Biochemist: The target is glutathione S-transferase: MTIELHYWPTPNGWKISIALEEMGLPYNTHFVNIGAGDQFKPDFLKIAPNNRMPAIVDPDGPDGTPISIFESGAILQYLARKTGQFYGETERDRVAVDQWLMWQMGGLGPMAGQAHHFLKYAPAMEPPNDLPYAKDRYRNETARLLGVMNKQLAENRFVAGEFYSIADMAIWPWASLWEGQEQRLDDKPHLARWLDEVGARPAVQKGRALAADQRSDVTTDREAQKVLFGKRD

The starting minibinder is: MTEEERNEELRRLDAELDELQDELFDLIDEALEVPAGSDEWQRLYDEQMLVMVRAHRVNRKIRRLETGDDSDDDLVANLAYY

Backbone model:
Amino acid sequence: MTIELHYWPTPNGWKISIALEEMGLPYNTHFVNIGAGDQFKPDFLKIAPNNRMPAIVDPDGPDGTPISIFESGAILQYLARKTGQFYGETERDRVAVDQWLMWQMGGLGPMAGQAHHFLKYAPAMEPPNDLPYAKDRYRNETARLLGVMNKQLAENRFVAGEFYSIADMAIWPWASLWEGQEQRLDDKPHLARWLDEVGARPAVQKGRALAADQRSDVTTDREAQKVLFGKRD
Amino acid sequence: MTEEERNEELRRLDAELDELQDELFDLIDEALEVPAGSDEWQRLYDEQMLVMVRAHRVNRKIRRLETGDDSDDDLVANLAYY
Repeated sequence: MTIELHYWPTPNGWKISIALEEMGLPYNTHFVNIGAGDQFKPDFLKIAPNNRMPAIVDPDGPDGTPISIFESGAILQYLARKTGQFYGETERDRVAVDQWLMWQMGGLGPMAGQAHHFLKYAPAMEPPNDLPYAKDRYRNETARLLGVMNKQLAENRFVAGEFYSIADMAIWPWASLWEGQEQRLDDKPHLARWLDEVGARPAVQKGRALAADQRSDVTTDREAQKVLFGKRD
Repeated sequence: MTEEERNEELRRLDAELDELQDELFDLIDEALEVPAGSDEWQRLYDEQMLVMVRAHRVNRKIRRLETGDDSDDDLVANLAYY
């Protein structure tokens, strides 16, 4: 039975495509074009009531019945439990993984996302939104969070210890975009080492490269073109 | 604006969307050829997101001309992160 991945190529999507590749799980990709408003379609909302990708449907869920899961952190925990992989070996390991996973879900992801928005996307809007306080706020909190991680990585090969885990899979997509967040890497040598080490993994490269290969041929369909480019009717 | 003028503007905006779609796909294809996490990969990701911001602007103009909807409440890129 094949996992159904609802996905768009963004850092939150990459968490799950990376995990599926790392675990060797077969999957089909369903693109949820966030620019088109696909996240608001009724069939998607049944899977993901928070109207955000990523989400999965596992037809071979607990007790042999299908399960749908939203929230990238919960999906990672589910997949790690299902496969017995990338969640440490002991309960102490799993606590460490969960700490850094929640740190990513509640801290790094939201703050780095806001940094991208206010530094890059808001100024490009029409009319432009150039908001110096917002830029400073999220740039500085992202810097603090990356500093915390650099200190952790000074003593540990991976974020939760000497083992690679779903916490690394959750963090790497966001931390790898540090330039657009206007961060410094030259003062974070342990983070830089970790970024290179995780980024060199074949499954990370393959999961990050997952493309929109099921997009419709929109050159002959005006409504499909509007859906692809984020029009919400 | 006359109906002729509106229809010509819609055709122009549709052509602009077609160009932005081509640009987006080209950027996605380029990103597949570079190492994940590289400087070039990061640059290509930012360019993809900026194309999506520009496409949103064009779609908003089309919506205004087709339906009269003048709402300005869509923060598409921001919604993707929450």

Structural biologist: Every structure and outcome here is a computed prediction, with no laboratory measurement behind it.

Biochemist: What happens when the binder takes W41A, Y45A and E66L together?

Structural biologist: This mutant is predicted to impair binding. In the binder's second helix, W41 rests against target W14, S176, L177 and R208, and Y45 against target P11, W14 and L177, while E66 has no stable partner. The mutant cannot be placed reliably. Stripping two rings from a largely nonpolar patch is a plausible cause, though the three swaps are not separated.

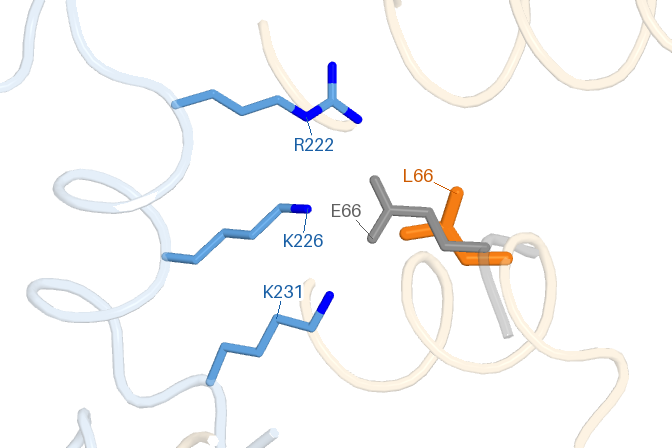
E66L is overlaid on the earlier pose, with the old side chain gray, the new one orange, and target R222, K226 and K231 blue. Dashes in these pictures mark polar contacts in a single prediction; the description keeps to bonds found in a majority of the models.

Biochemist: And Y45D alone?

Structural biologist: It is expected to hurt, and no convincing bound arrangement emerges. Aspartate probably covers target P11, W14 and L177 poorly, and burying its charge there would be costly.

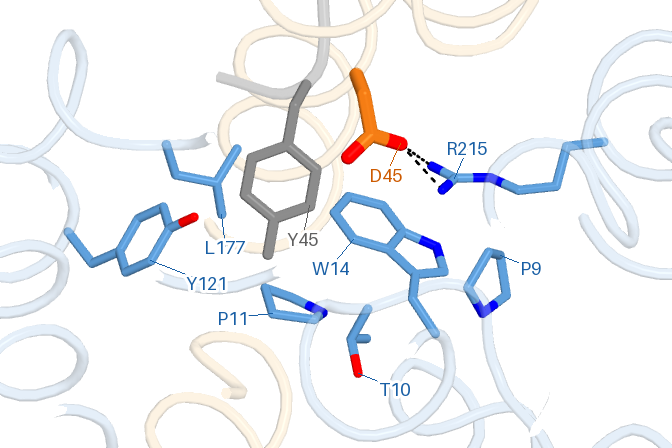
Y45D is shown with target P11, W14 and L177.

Biochemist: What about L24R, in the first helix?

Structural biologist: The swap is predicted to be damaging. Binder L24 lies against target F229, and with arginine the binder's placement becomes uncertain. A charged group presumably suits that aromatic surface less than leucine does.

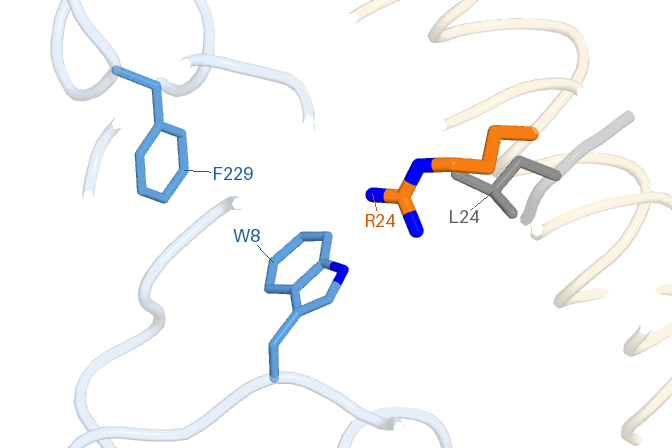
L24R appears beside target W8 and F229.

Biochemist: How does E66G fare?

Structural biologist: It is predicted to be deleterious. Binder E66 has no lasting contact to lose, so contacts don't explain why the mutant lacks a dependable pose. Glycine may destabilize the second helix.

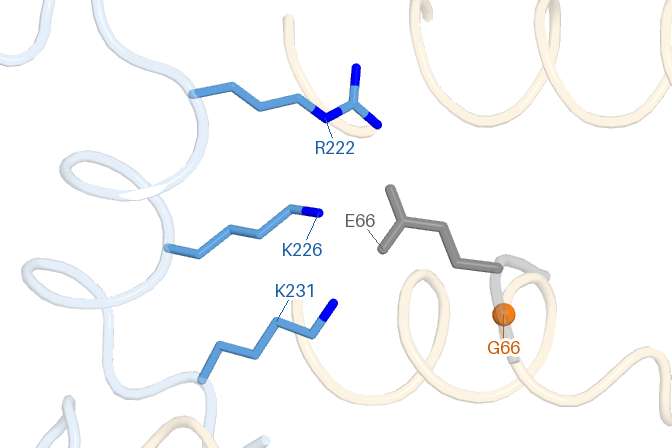
E66G is overlaid on the earlier pose with target R222, K226 and K231.

Biochemist: Suppose D14F, D18S and W41Y come together?

Structural biologist: That combination is expected to hurt, so the start remains the incumbent. Neither first-helix aspartate steadily touches the target here, and the mutant has no clear binding mode. Tyrosine may fill the space by target W14 and L177 less fully than tryptophan, but any of the swaps could be responsible.

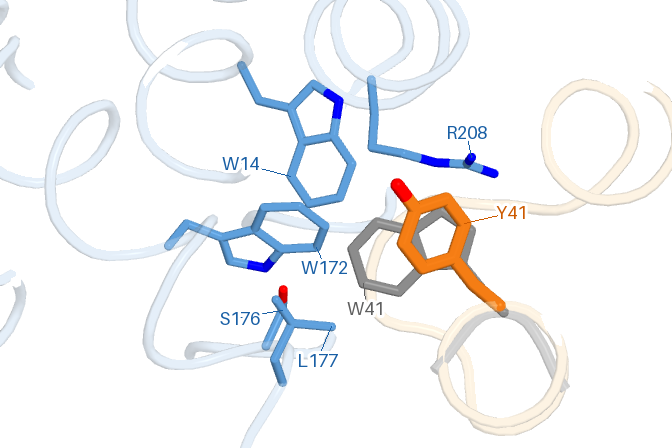
W41Y is overlaid on the earlier pose with target W14, W172, S176, L177 and R208.

Biochemist: What does H56F do?

Structural biologist: It is predicted to improve binding greatly, and this mutant becomes the incumbent. Histidine at this second-helix position has no consistent partner, whereas phenylalanine settles against target G35. Glycine leaves the backbone accessible, which may suit a flat, nonpolar ring. Elsewhere, binder V53 and L75 gain contacts with target Y121 and F40 respectively, and binder A36 forms a backbone hydrogen bond to target Q205.

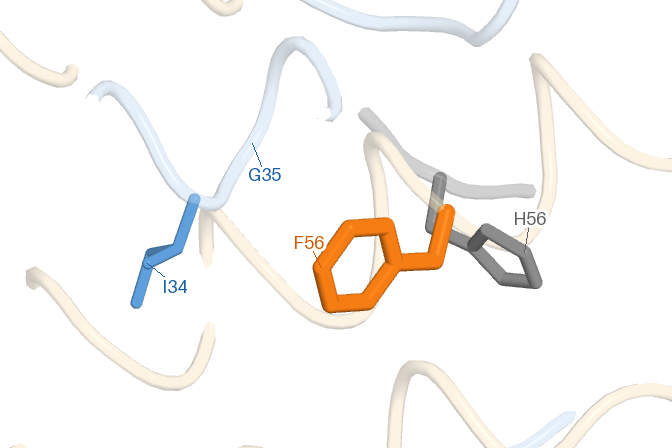
H56F is shown with target I34 and G35.

Biochemist: And Q21L on that background?

Structural biologist: The swap is predicted to be beneficial and is carried forward. In the first helix, glutamine touches target Q225 and F229; leucine instead meets target W8 and V218, plausibly a better hydrophobic match. Binder D14 and D18 also gain salt bridges to target R222, although D18 comes near the like-charged target E223 and the bond to target Q205 disappears.

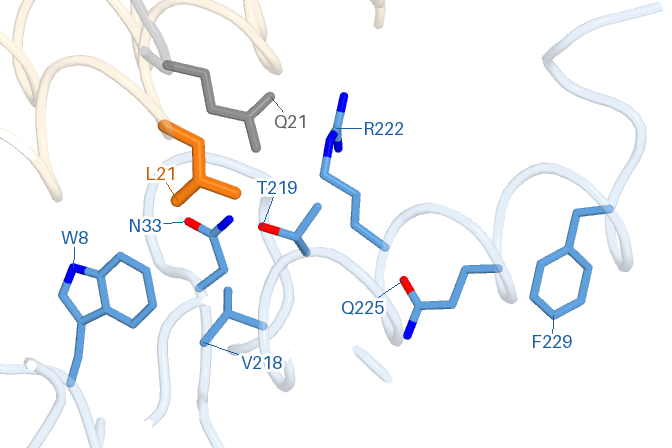
Q21L appears with target W8, V218, Q225 and F229.

Biochemist: What comes of Q42W?

Structural biologist: It is predicted to be severely damaging. From the second helix, binder Q42 hydrogen-bonds to the backbone of target S176, W178 and E179. Tryptophan is bulkier and cannot both donate and accept as the amide does, which may be why no reliable complex results.

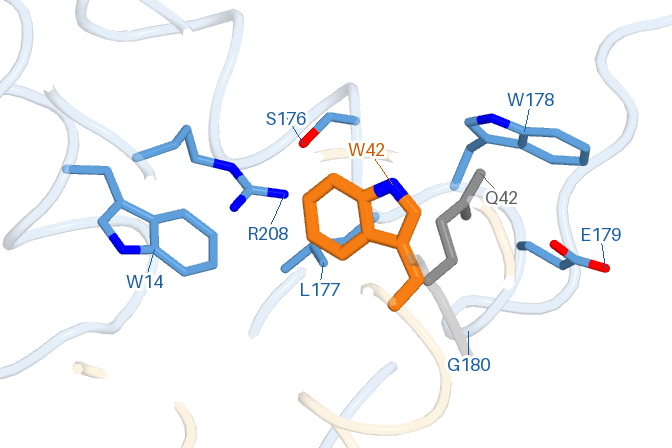
Q42W is shown with target S176, L177, W178 and E179.

Biochemist: How about A80V, in the third helix?

Structural biologist: That is expected to hurt badly. Alanine nestles against target G113 and Q114, while valine touches target G113 and H117. Farther away, binder L21 loses target W8, and binder D22 loses its backbone hydrogen bond to target R215. The site seems too tight for a branched side chain, which may shift the binder.

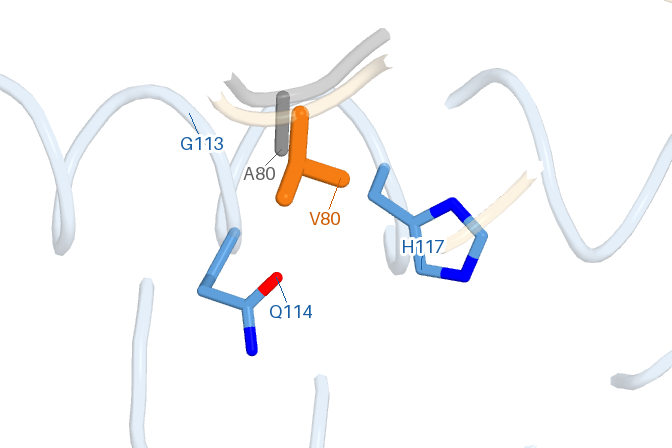
A80V appears beside target G113, Q114 and H117.

Biochemist: What if D14E, D18E and F56I are combined?

Structural biologist: Together they are predicted to impair binding. Both binder aspartates form salt bridges with target R222 and K226, but E14 has no regular partner and E18 only grazes R222. Binder F56 lies on target I34 and G35, whereas isoleucine scarcely reaches G35. Keeping charge or hydrophobicity apparently isn't enough when shape changes, though no single swap can be blamed.

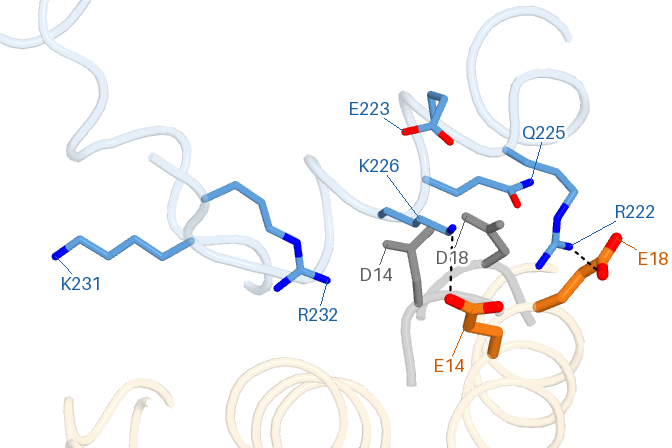
D14E and D18E are shown with target R222, E223 and K226.

Biochemist: And A36N with Q42M and Y45N?

Structural biologist: This mutant is predicted to be highly deleterious, and its position on the target is unresolved. In the incumbent, loop residue A36 leans on target W172 and R208. Methionine cannot reproduce binder Q42's hydrogen bonds, and asparagine lacks binder Y45's broad ring, so several losses may add up.

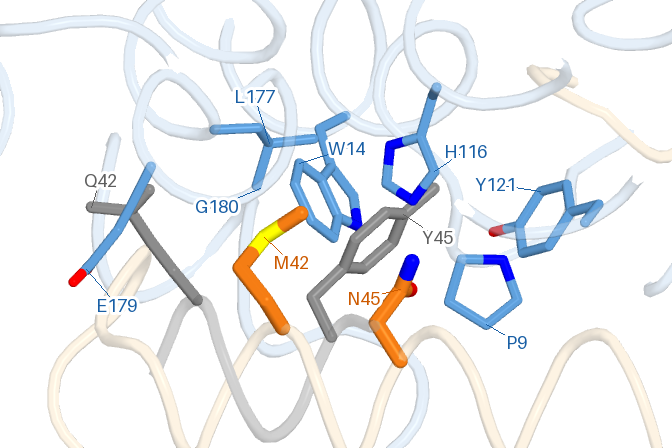
Q42M and Y45N appear with target W14, Y121, L177 and E179.

Biochemist: What is the prediction for L24V?

Structural biologist: It is expected to hurt substantially. In the incumbent, L24 sits against target W8, which the shorter valine hardly reaches. Binder F25 picks up that tryptophan, but binder L21 loses it, and binder D22's backbone bond to target R215 goes too. Reach appears to matter as well as hydrophobicity.

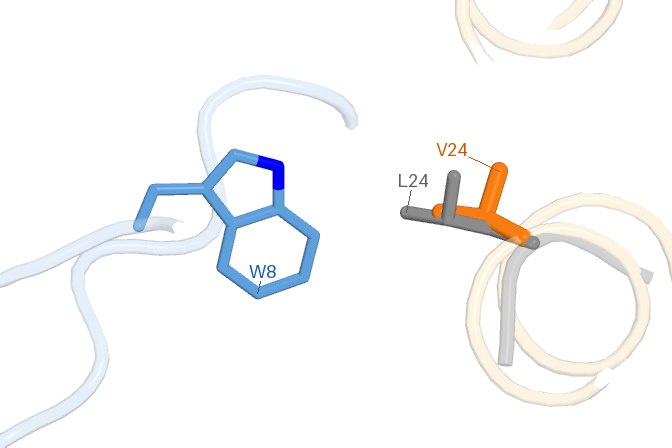
L24V is shown beside target W8.

Biochemist: How about L24F, D39S and A55I together?

Structural biologist: The trio is predicted to be advantageous and makes the new incumbent. Binder F24 spans target W8 and P9, consistent with a preference for a large nonpolar group. In the second helix, S39 hydrogen-bonds to target E179, where aspartate brings like charges together, and I55 keeps alanine's contact with target G35. Binder N59 gains a hydrogen bond to that glycine's backbone, while binder L21 loses target W8. The credit cannot be divided among the swaps.

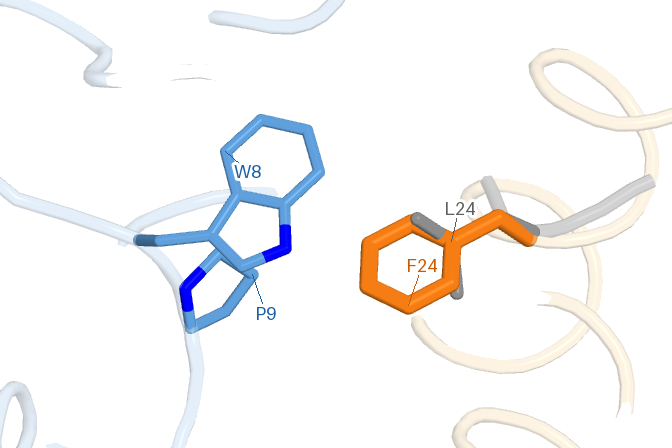
L24F appears with target W8 and P9.

Biochemist: What does D14S do by itself?

Structural biologist: It is predicted to be neutral, so the incumbent stays. Salt bridges to target R222 and K226 give way to hydrogen bonds with R222, and binder F56 regains target G35. These may offset the lost charge pairing.

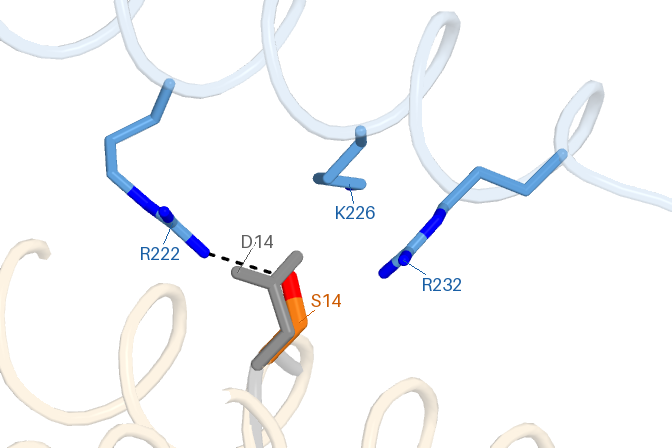
D14S is shown with target R222, K226 and R232.

Biochemist: And V76I?

Structural biologist: The swap is predicted to be tolerated, with no real gain, and is not kept. Either side chain reaches target Y121 and M125 from the third helix, suggesting room for an extra carbon. Binder F56 picks up target G35, while binder Y82 loses a hydrogen bond to target Q39.

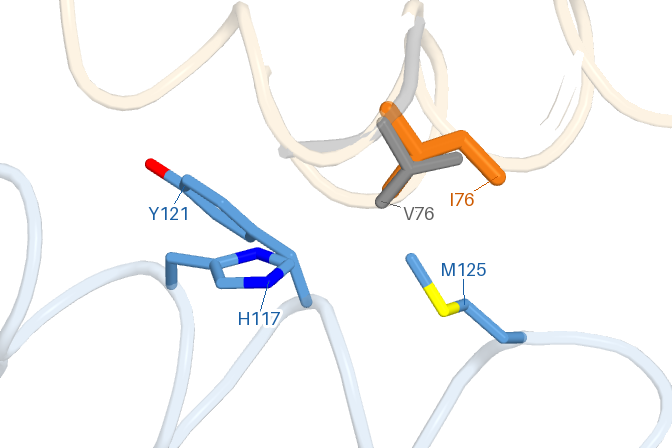
V76I appears beside target H117, Y121 and M125.

Biochemist: What happens with V53N?

Structural biologist: It is predicted to impair binding. Valine in the second helix contacts target Y121 and A124, whereas asparagine only brushes Y121, probably because an amide suits this nonpolar patch poorly. Binder D46 also loses its salt bridge to target K120, and binder L75 and A77 part from target F40 and H117.

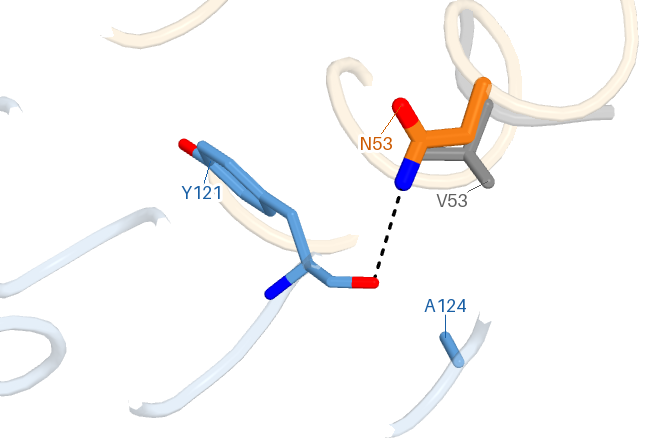
V53N is shown with target Y121 and A124.

Biochemist: Which design comes out best overall?

Structural biologist: The one carrying Q21L, L24F, D39S, A55I and H56F, predicted to bind far better than the start: MTEEERNEELRRLDAELDELLDEFFDLIDEALEVPAGSSEWQRLYDEQMLVMVRIFRVNRKIRRLETGDDSDDDLVANLAYY

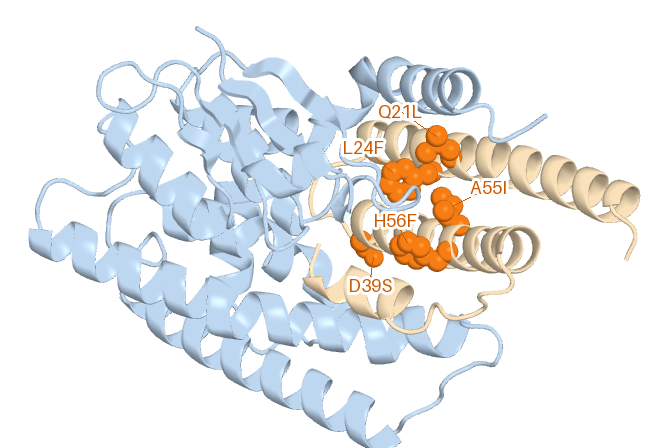
The whole final complex shows the target in pale blue and the binder in pale orange, with side chains that differ from the start as orange spheres.

Biochemist: So what does this target want from a binder?

Structural biologist: The predictions favor nonpolar side chains sized to their sites: leucine at binder position 21 by target V218, leucine or phenylalanine at 24 on target W8, valine at 53 by target Y121, phenylalanine at 56 by target I34 and G35, and a small alanine at 80 against target G113. They also favor keeping binder W41 and Y45 over target W14 and L177, although W41 is only ever changed alongside other residues.

Among polar contacts, they favor binder Q42 bonding to the target backbone and, on evidence from combined swaps, binder D18 near target R222 and K226 and binder S39 beside target E179. Binder positions 14 and 76 allow some latitude. The changes to avoid are arginine or a shorter chain at 24, small polar residues at 45 or 53, extra bulk at 42 or 80, and glycine within the helix at 66.